The starting design was an antibody Fv directed against an RNA-binding transcriptional accessory protein from Flavobacteriia, possibly a single domain of it.

Target sequence: MKNITNFGCFVDIGIKESGLVHISQLKVGFVSDVNEVVKLHQHVDVKVTEVDEDRKRIQLTMIL

Starting design: VH: EVQLVESGGGLVQPGGSLRLSCAASGFDFDEYAIHWVRQAPGKGLEWVAGIIIWFDETYYADSVKGRFTISADTSKNTAYLQMNSLRAEDTAVYYCAREGTEEDNYGWYWGQGTLVTVSS VL: DIQMTQSPSSLSASVGDRVTITCRASQFVYSYHLAWYQQKPGKAPKLLIYGASSLQSGVPSRFSGSGSGTDFTLTISSLQPEDFATYYCQQSSYPSTTFGQGTKVEIK

Predicted complex (target, then binder):
């Protein structure tokens, strides 16, 4: 867990590029706030949902 | 150092259009949300629009929906507010702001503002 | 939408007075989404308090914040002449933000 924002969290996935989990992808159901689900430096399980190689953006989900 | 510089304000007639620019520096532009907040003369702060750049996700206050469009160009580190069908009540100083994150203790960063006057 | 209501809308006080400004949210707001700003005429808002109670760097220690949930308070322990300004609370819950209507502080 690299950084927490109001709209999601940036995750270090073991490569140079970071991935972003949108607040809607933190768990099944409603999430009112990212900090209720995750903490800075927490290890989380993620799945890649989209890769934009040109912009180096990796979208992730925590809903496996 | 985080910097946001607004430009593009001016005098415009009702029904006219204007595009504001927010040039950003000192942070990884696409990892943040950028907002426009306006302040009419002698009035309080009013949120206008926001963009979550990574997802190209946009949000608008009801007072501007359908007339204003927020966008971002990551190659220029610049956010824009396209204002169409302008009304006298849109007269305000328009601030660009970067939303805070955990690393900023959720503190926001603000530009200096640019004045938009909508008048016959 | 979360409505933020400030009280009072304006006040006059003397140098050295303790000033209290309240902000009430229409629904629950996590403290780290709650900020207080000072704005002087012709200037952009200046952040004073973040996370409801944490003092921004460079802000005098006479400013303090407290509260949680729906009720938040900004306190100036000993009002100074340079504290003439309008004060705003802000909530910044995803996906948008709202501000209180402002409290104008005038020094007698």
């Amino acid at each position: 867990m690299k950084n927490i924002t109001n709209f999601g969290c940036f995750v270090d996935i073991g490569i140079k590029e970071s991935g972003l989990v949108h607040i809607s992808q933190l768990k099944v159901g409603f999430v009112s706030d990212v900090n209720e689900v995750v903490k800075l430096h927490q290890h989380v399980d993620v799945k890649v949902t989209e890769v934009d190689e040109d912009r180096k953006r990796i979208q992730l989900t925590m809903i496996l | 150092e985080v910097q946001l510089v607004e430009s593009g304000g001016g005098l415009v007639q009702p029904g006219g259009s204007l595009r504001l620019s927010c040039a950003a520096s000192g942070f990884d532009f696409d990892e943040y949300a950028i907002h426009w907040v306006r302040q009419a003369p002698g009035k309080g702060l009013e949120w206008v629009a926001g963009i979550i750049i990574w997802f190209d996700e946009t949000y608008y206050a009801d007072s501007v929906k359908g007339r204003f469009t927020i966008s971002a160009d990551t190659s220029k580190n610049t956010a824009y507010l396209q204002m169409n069908s302008l009304r006298a009540e849109d007269t305000a100083v328009y601030y660009c702001a970067r939303e805070g994150t955990e690393e900023d203790n959720y503190g926001w960063y603000w530009g200096q503002g640019t004045l938009v006057t909508v008048s016959s | 939408d979360i409505q933020m209501t400030q009280s009072p809308s304006s006040l006059s006080a003397s140098v050295g007075d303790r000033v209290t400004i309240t902000c009430r949210a229409s629904q629950f707001v996590y403290s780290y989404h709650l900020a207080w700003y000072q704005q002087k005429p012709g200037k952009a808002p200046k952040l004073l308090i973040y996370g409801a109670s944490s003092l921004q760097s460079g802000v005098p220690s006479r400013f303090s914040g407290s509260g949680s949930g729906t009720d938040f308070t900004l306190t100036i322990s000993s009002l100074q002449p340079e504290d003439f300004a309008t004060y705003y609370c802000q909530q910044s819950s995803y996906p948008s933000t709202t501000f209180g209507q402002g409290t104008k502080v005038e020094i007698k």

All structures and outcomes below are computed predictions, and none was tested experimentally. Numbering is sequential along each chain; binder residues are marked VH or VL, and unmarked residues belong to the target.

CDR-H1 and CDR-H2 covered Phe7 and a strand surface comprising Phe10, Leu20, His22 and Arg57. CDR-H3 ran along Asn3 to Asn6, while VL met the Asn6 loop, Asp33 and the helical Asn35 and Glu36. Each variant was made from the baseline, the best design up to that point.

The first variant combined VH Asp30Tyr, at a salt bridge to Arg57, with VL His33Arg, at hydrogen bonds to Asn6 and Asp33. The bottom line was essentially unaffected predicted binding, and the baseline stood. VH Tyr30 merely rested against Arg57, while VL Arg33 formed a salt bridge with Asp33, so a loss and a gain may have cancelled.

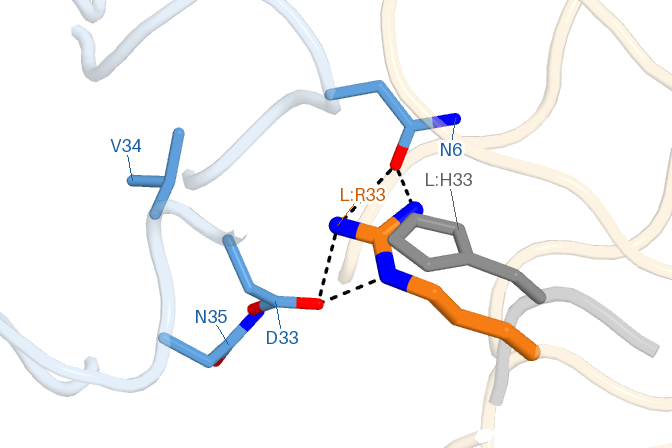
VL His33Arg is shown with Asn6, Asp33 and Asn35 (old side chain gray, new orange, target residues blue). Here and below, any dashes link polar atoms that lie close in one sampled model; only those that persist from model to model count as bonds in the text.

Next came VH Trp54Tyr, VH Tyr106Lys and VL His33Leu. VH Trp54 had lain against Phe10, Leu20 and Arg57, VH Tyr106 had contacted Asn6 and Asn35, and VL His33 had bonded to Asn6 and Asp33. Against the baseline, this was predicted to be a poorer binder and was discarded. It could not be placed reliably on the target, so the cause remained unresolved.

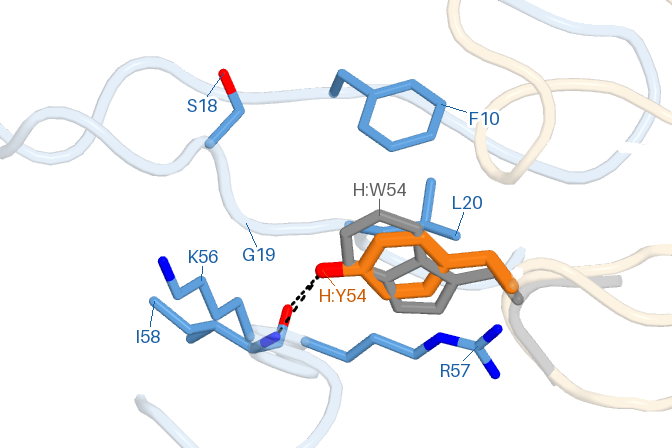
VH Trp54Tyr is shown with Phe10, Leu20 and Arg57.

VH Glu31Leu altered a CDR-H1 residue lying against Phe10. In this variant, the modelled association was about as strong as in the baseline, which was retained. Leucine kept the contact, suggesting that the aliphatic part of glutamate already served Phe10 adequately.

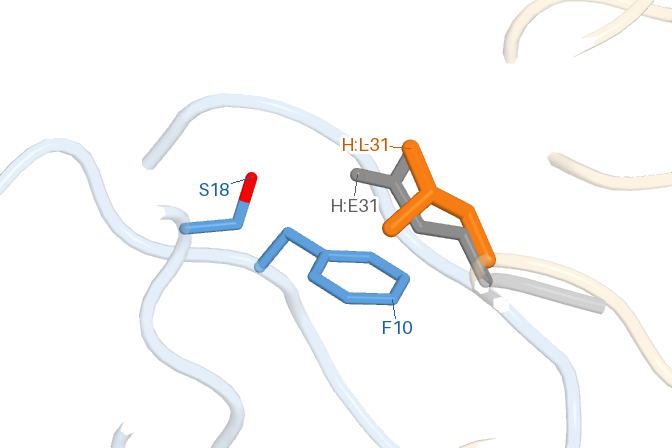
VH Glu31Leu is shown with Phe10 and Ser18.

VH Glu103Asn and VL Ser92Thr changed residues whose backbones hydrogen-bonded to Asn3 and Asn6, respectively. Predicted affinity showed no real departure from the baseline, and neither was kept. Both bonds survived, as main-chain interactions often do. VH Asn103 added a hydrogen bond to Asn3, but VL lost bonds to Asn6 and His22 elsewhere.

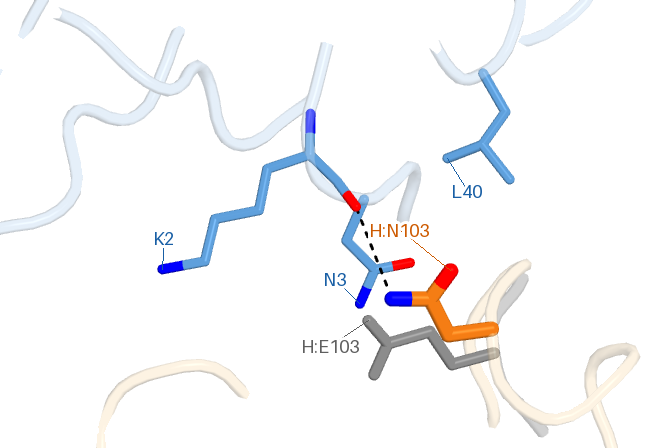
VH Glu103Asn is shown with Lys2, Asn3 and Leu40.

VH Ile52Val, at a contact with Phe7, was paired with VH Tyr106Arg, beside Asn6 and Asn35. Our model suggested little effect on recognition, leaving the baseline in place. Valine still reached Phe7 and arginine hydrogen-bonded to both asparagines, so each apparently filled its predecessor's role.

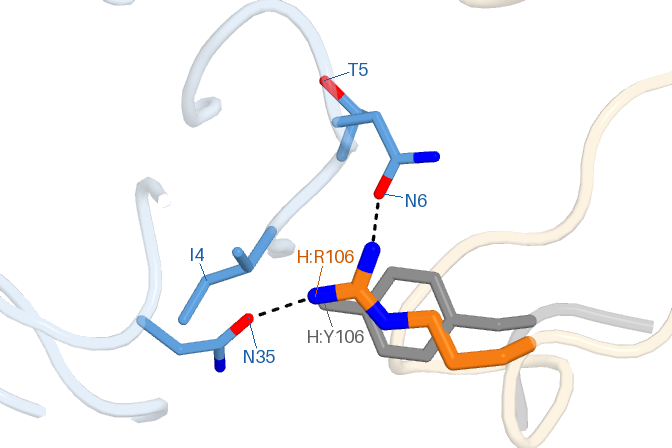
VH Tyr106Arg is shown with Thr5, Asn6 and Asn35.

VH Glu102Tyr changed a residue that paired with the Ile4 backbone and lay against Ile4 and Leu40; the accompanying VL Ser93Thr changed one without steady contacts. On balance, predicted binding was unaffected, and both were dropped. Tyrosine reproduced the glutamate's contacts, which probably depended little on charge, and VL Thr93 only grazed Ser32.

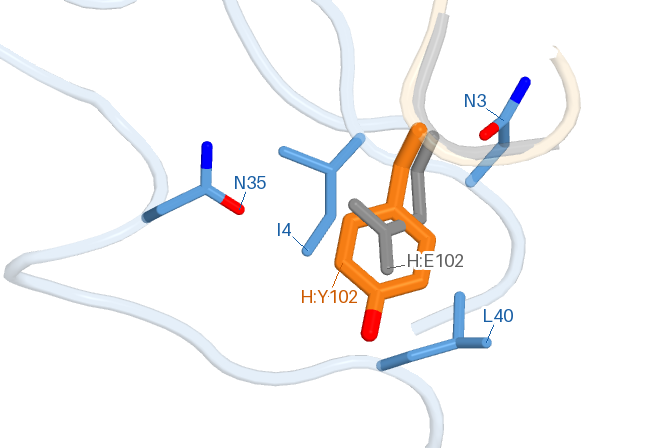
VH Glu102Tyr is shown with Ile4, Asn35 and Leu40.

VL Tyr32Arg replaced a CDR-L1 residue that hydrogen-bonded to Asp33 and lay against Asn35. Relative to the baseline, it was predicted to give a better binder and was carried forward. Arginine formed salt bridges with Asp33 and Glu36, while VH Glu102 and VH Tyr106 gained contacts with Asn35. A long, positive side chain likely suited this acidic patch.

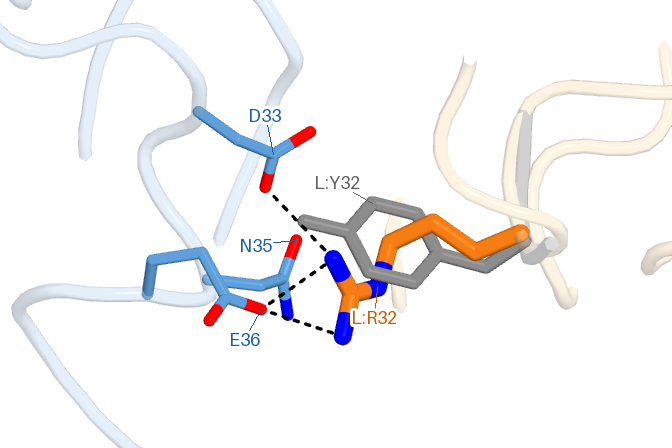
VL Tyr32Arg is shown with Asp33, Asn35 and Glu36.

The next variant combined VH Tyr32Ser, at a marginal Phe7 contact, VH Trp54Tyr, on the Phe10 and Leu20 surface, and VL Arg32Asn, at the new salt bridges. Its modelled association was weaker than the baseline's, and it was set aside. VH Ser32 remained marginal, and VH Tyr54 added hydrogen bonds to the Ser18 and Ile58 backbones. VL Asn32 only brushed Asp33 and Asn35, making the lost salt bridges a plausible, though not isolated, cause.

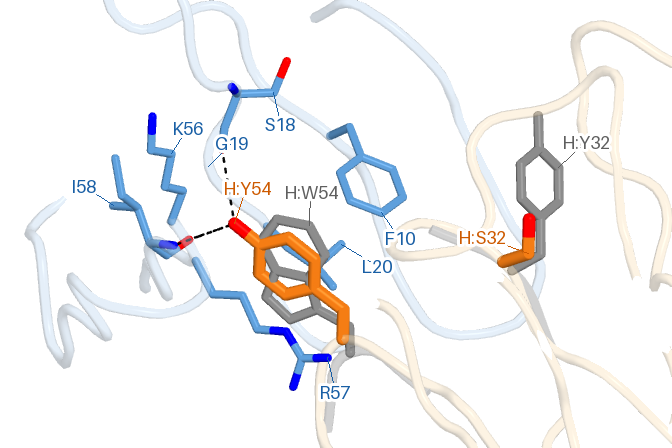
VH Trp54Tyr and VH Tyr32Ser are shown with Phe10, Ser18, Leu20, Arg57 and Ile58.

VH Trp54Tyr was then paired with VH Asp30Gln, both at residues contacting Arg57, the aspartate through a salt bridge. Predicted affinity improved, and this became the baseline. VH Gln30 hydrogen-bonded to Arg57 and the Arg55 and Lys56 backbones, and VH Asp56 took up a salt bridge with Arg57. VH Tyr54 preserved the aromatic packing and bonded to the Ile58 backbone. Satisfying exposed main-chain groups may have helped, although the mutations' shares could not be separated.

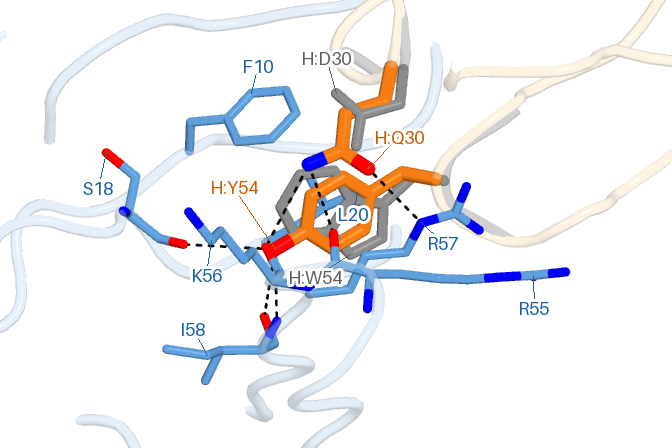
VH Trp54Tyr and VH Asp30Gln are shown with Phe10, Arg55, Lys56, Arg57 and Ile58.

VH Phe55Val removed a ring lying against Phe7, Leu20, His22 and Gln59, and VL Ser92Asp changed a residue whose backbone bonded to Asn6. Our model suggested enhanced recognition, and both were adopted. Valine made only light contacts, whereas aspartate added a hydrogen bond to Asn6, and VH Glu31 gained a salt bridge with Lys2. These polar gains may have outweighed the lost packing.

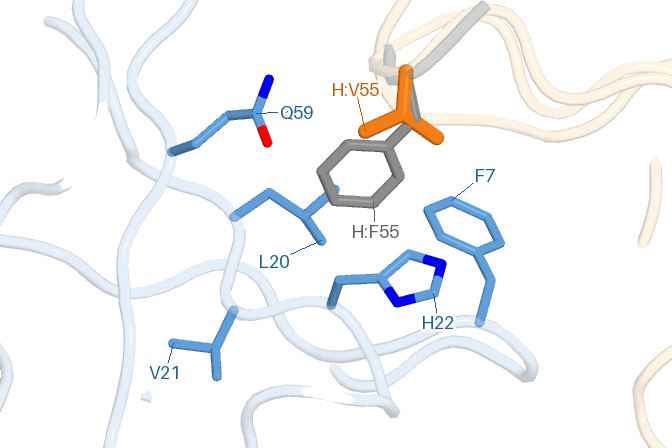
VH Phe55Val is shown with Phe7, Leu20, His22 and Gln59.

VH Glu31Phe, VH Ala33Leu and VL Tyr30Thr followed. The original residues had contacted, respectively, Lys2 and Phe10; Phe7; and Ser32, Asp33 and Glu36. The net result was poorer predicted binding, and the baseline stayed. The larger VH side chains found no new partners, the Lys2 salt bridge disappeared, and VL Thr30 scarcely reached Asp33. VH Gln30 also lost its bonds to the target backbone. Any of these changes could have contributed.

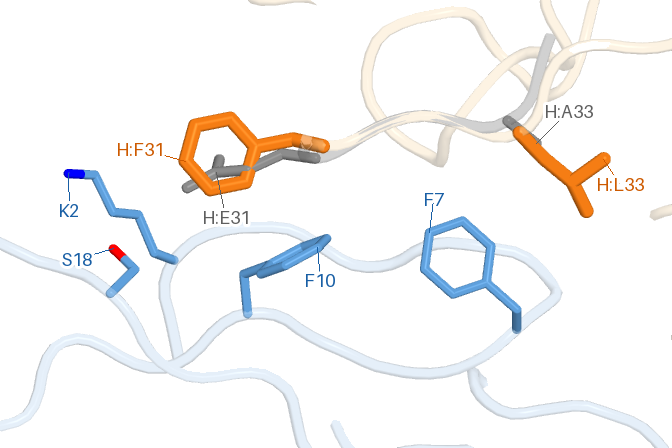
VH Glu31Phe and VH Ala33Leu are shown with Lys2, Phe7 and Phe10.

VH Tyr32Arg changed a residue skimming Asn3 and Phe7, and VH Ile53Leu one whose backbone bonded to Arg57. Compared with the baseline, the binder was predicted to be essentially unchanged and was not adopted. Arginine remained peripheral and leucine kept the backbone bond, suggesting that neither side chain mattered much.

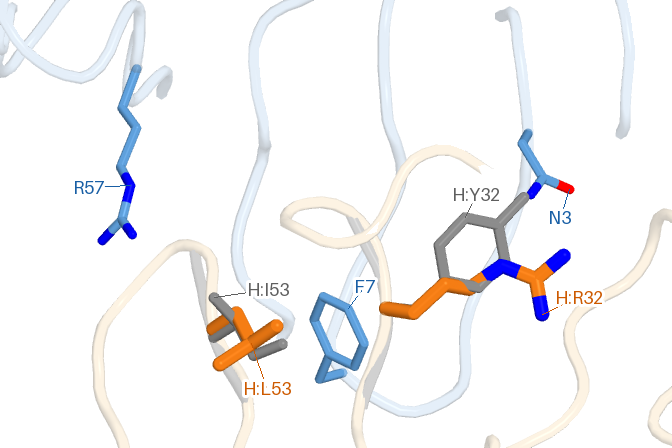
VH Ile53Leu and VH Tyr32Arg are shown with Asn3, Phe7 and Arg57.

The same pair was then combined with VL Pro95Ile, at a CDR-L3 position without steady target contact. Here the modelled association was stronger than in the baseline, and all three were carried forward. Comparison with the preceding variant pointed to VL Ile95, although it too made no steady contact. VL Tyr94 and VH Val55 settled against His22, perhaps because removing proline let CDR-L3 adjust, but the contacts offered no direct explanation.

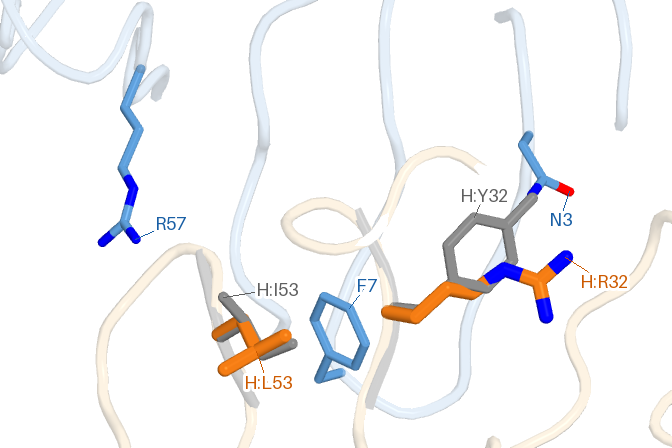
VH Ile53Leu and VH Tyr32Arg, from the variant with VL Pro95Ile, are shown with Asn3, Phe7 and Arg57.

VL Arg32Tyr and VL Asp92Ser restored the starting residues at the salt bridges to Asp33 and Glu36 and the hydrogen bond to Asn6. Predicted affinity declined, and the reversions were discarded. Serine retained a backbone bond to Asn6, but tyrosine could not replace the salt bridges, and CDR-H3 lost contacts with Thr5 and Asn35. This was consistent with the acidic patch preferring arginine.

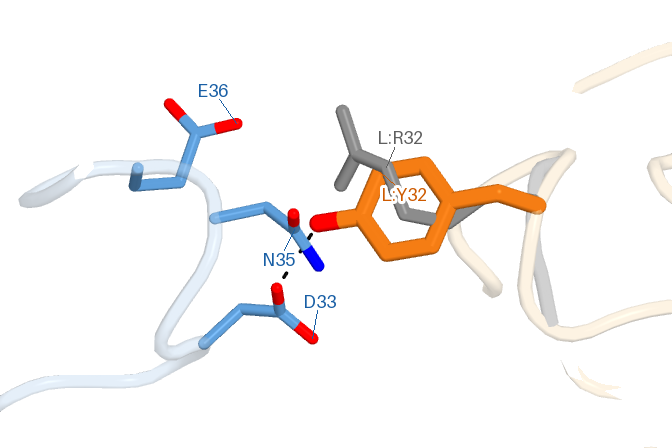
VL Arg32Tyr is shown with Asp33, Asn35 and Glu36.

VH Tyr54Val was paired with VL His33Asn. The tyrosine had covered Phe10, Leu20, Arg57 and Ile58 and bonded to the Ser18 and Ile58 backbones; the histidine had bonded to Asp33. Our model suggested severely hindered recognition, and the baseline was kept. Valine retained some packing but lost Ile58 and the bond to Ser18, while asparagine lost Asp33. Shortened reach at either site, or both, probably underlay the drop.

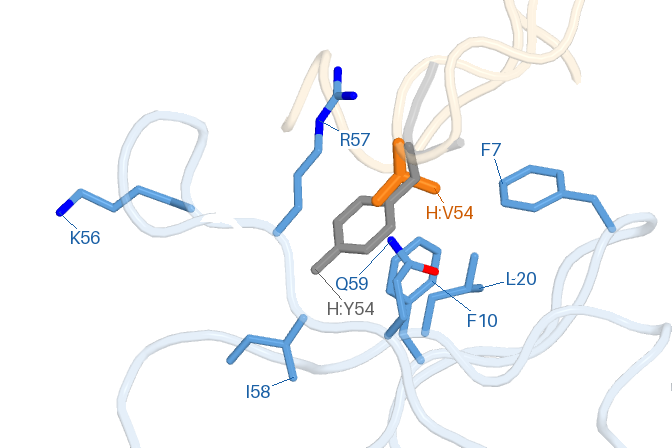
VH Tyr54Val is shown with Phe10, Leu20, Arg57 and Ile58.

The best design overall carried VH Asp30Gln, Tyr32Arg, Ile53Leu, Trp54Tyr and Phe55Val, together with VL Tyr32Arg, Ser92Asp and Pro95Ile. Its interface was modelled with confidence, and it was predicted to bind far better than the starting design.

Final design: VH: EVQLVESGGGLVQPGGSLRLSCAASGFDFQERAIHWVRQAPGKGLEWVAGIILYVDETYYADSVKGRFTISADTSKNTAYLQMNSLRAEDTAVYYCAREGTEEDNYGWYWGQGTLVTVSS VL: DIQMTQSPSSLSASVGDRVTITCRASQFVYSRHLAWYQQKPGKAPKLLIYGASSLQSGVPSRFSGSGSGTDFTLTISSLQPEDFATYYCQQDSYISTTFGQGTKVEIK

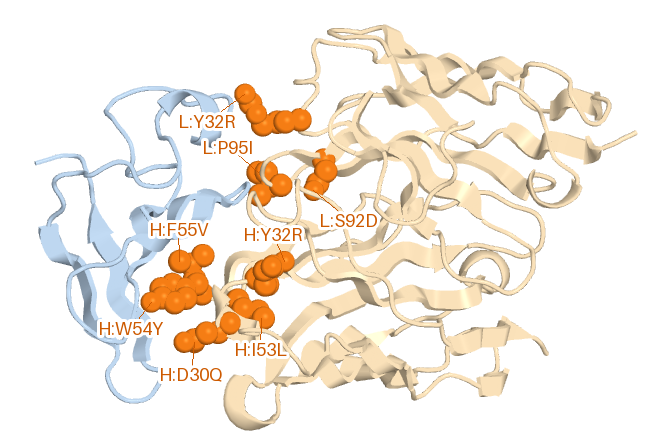
The final complex is shown with the target pale blue, the binder pale orange and side chains differing from the start as orange spheres.

The predictions most clearly favored arginine at VL 32, facing Asp33 and Glu36, with a hydrogen-bond donor of sufficient reach, histidine or arginine, at VL 33. On the Phe10 and Leu20 surface, they favored an aromatic residue at VH 54, with tyrosine also able to bond to the target backbone. Glutamine at VH 30 near Arg57, aspartate at VL 92 near Asn6 and valine at VH 55 were favored within combinations, and isoleucine at VL 95 seemed to act indirectly. Backbone bonds from VH 53, 102 and 103 tolerated the side-chain changes tried. Although the evidence came from combined mutations, the predictions argued against shortening VH 54 or VL 30, 32 and 33, and against bulky hydrophobic residues at VH 31 and 33 at the expense of the Lys2 salt bridge.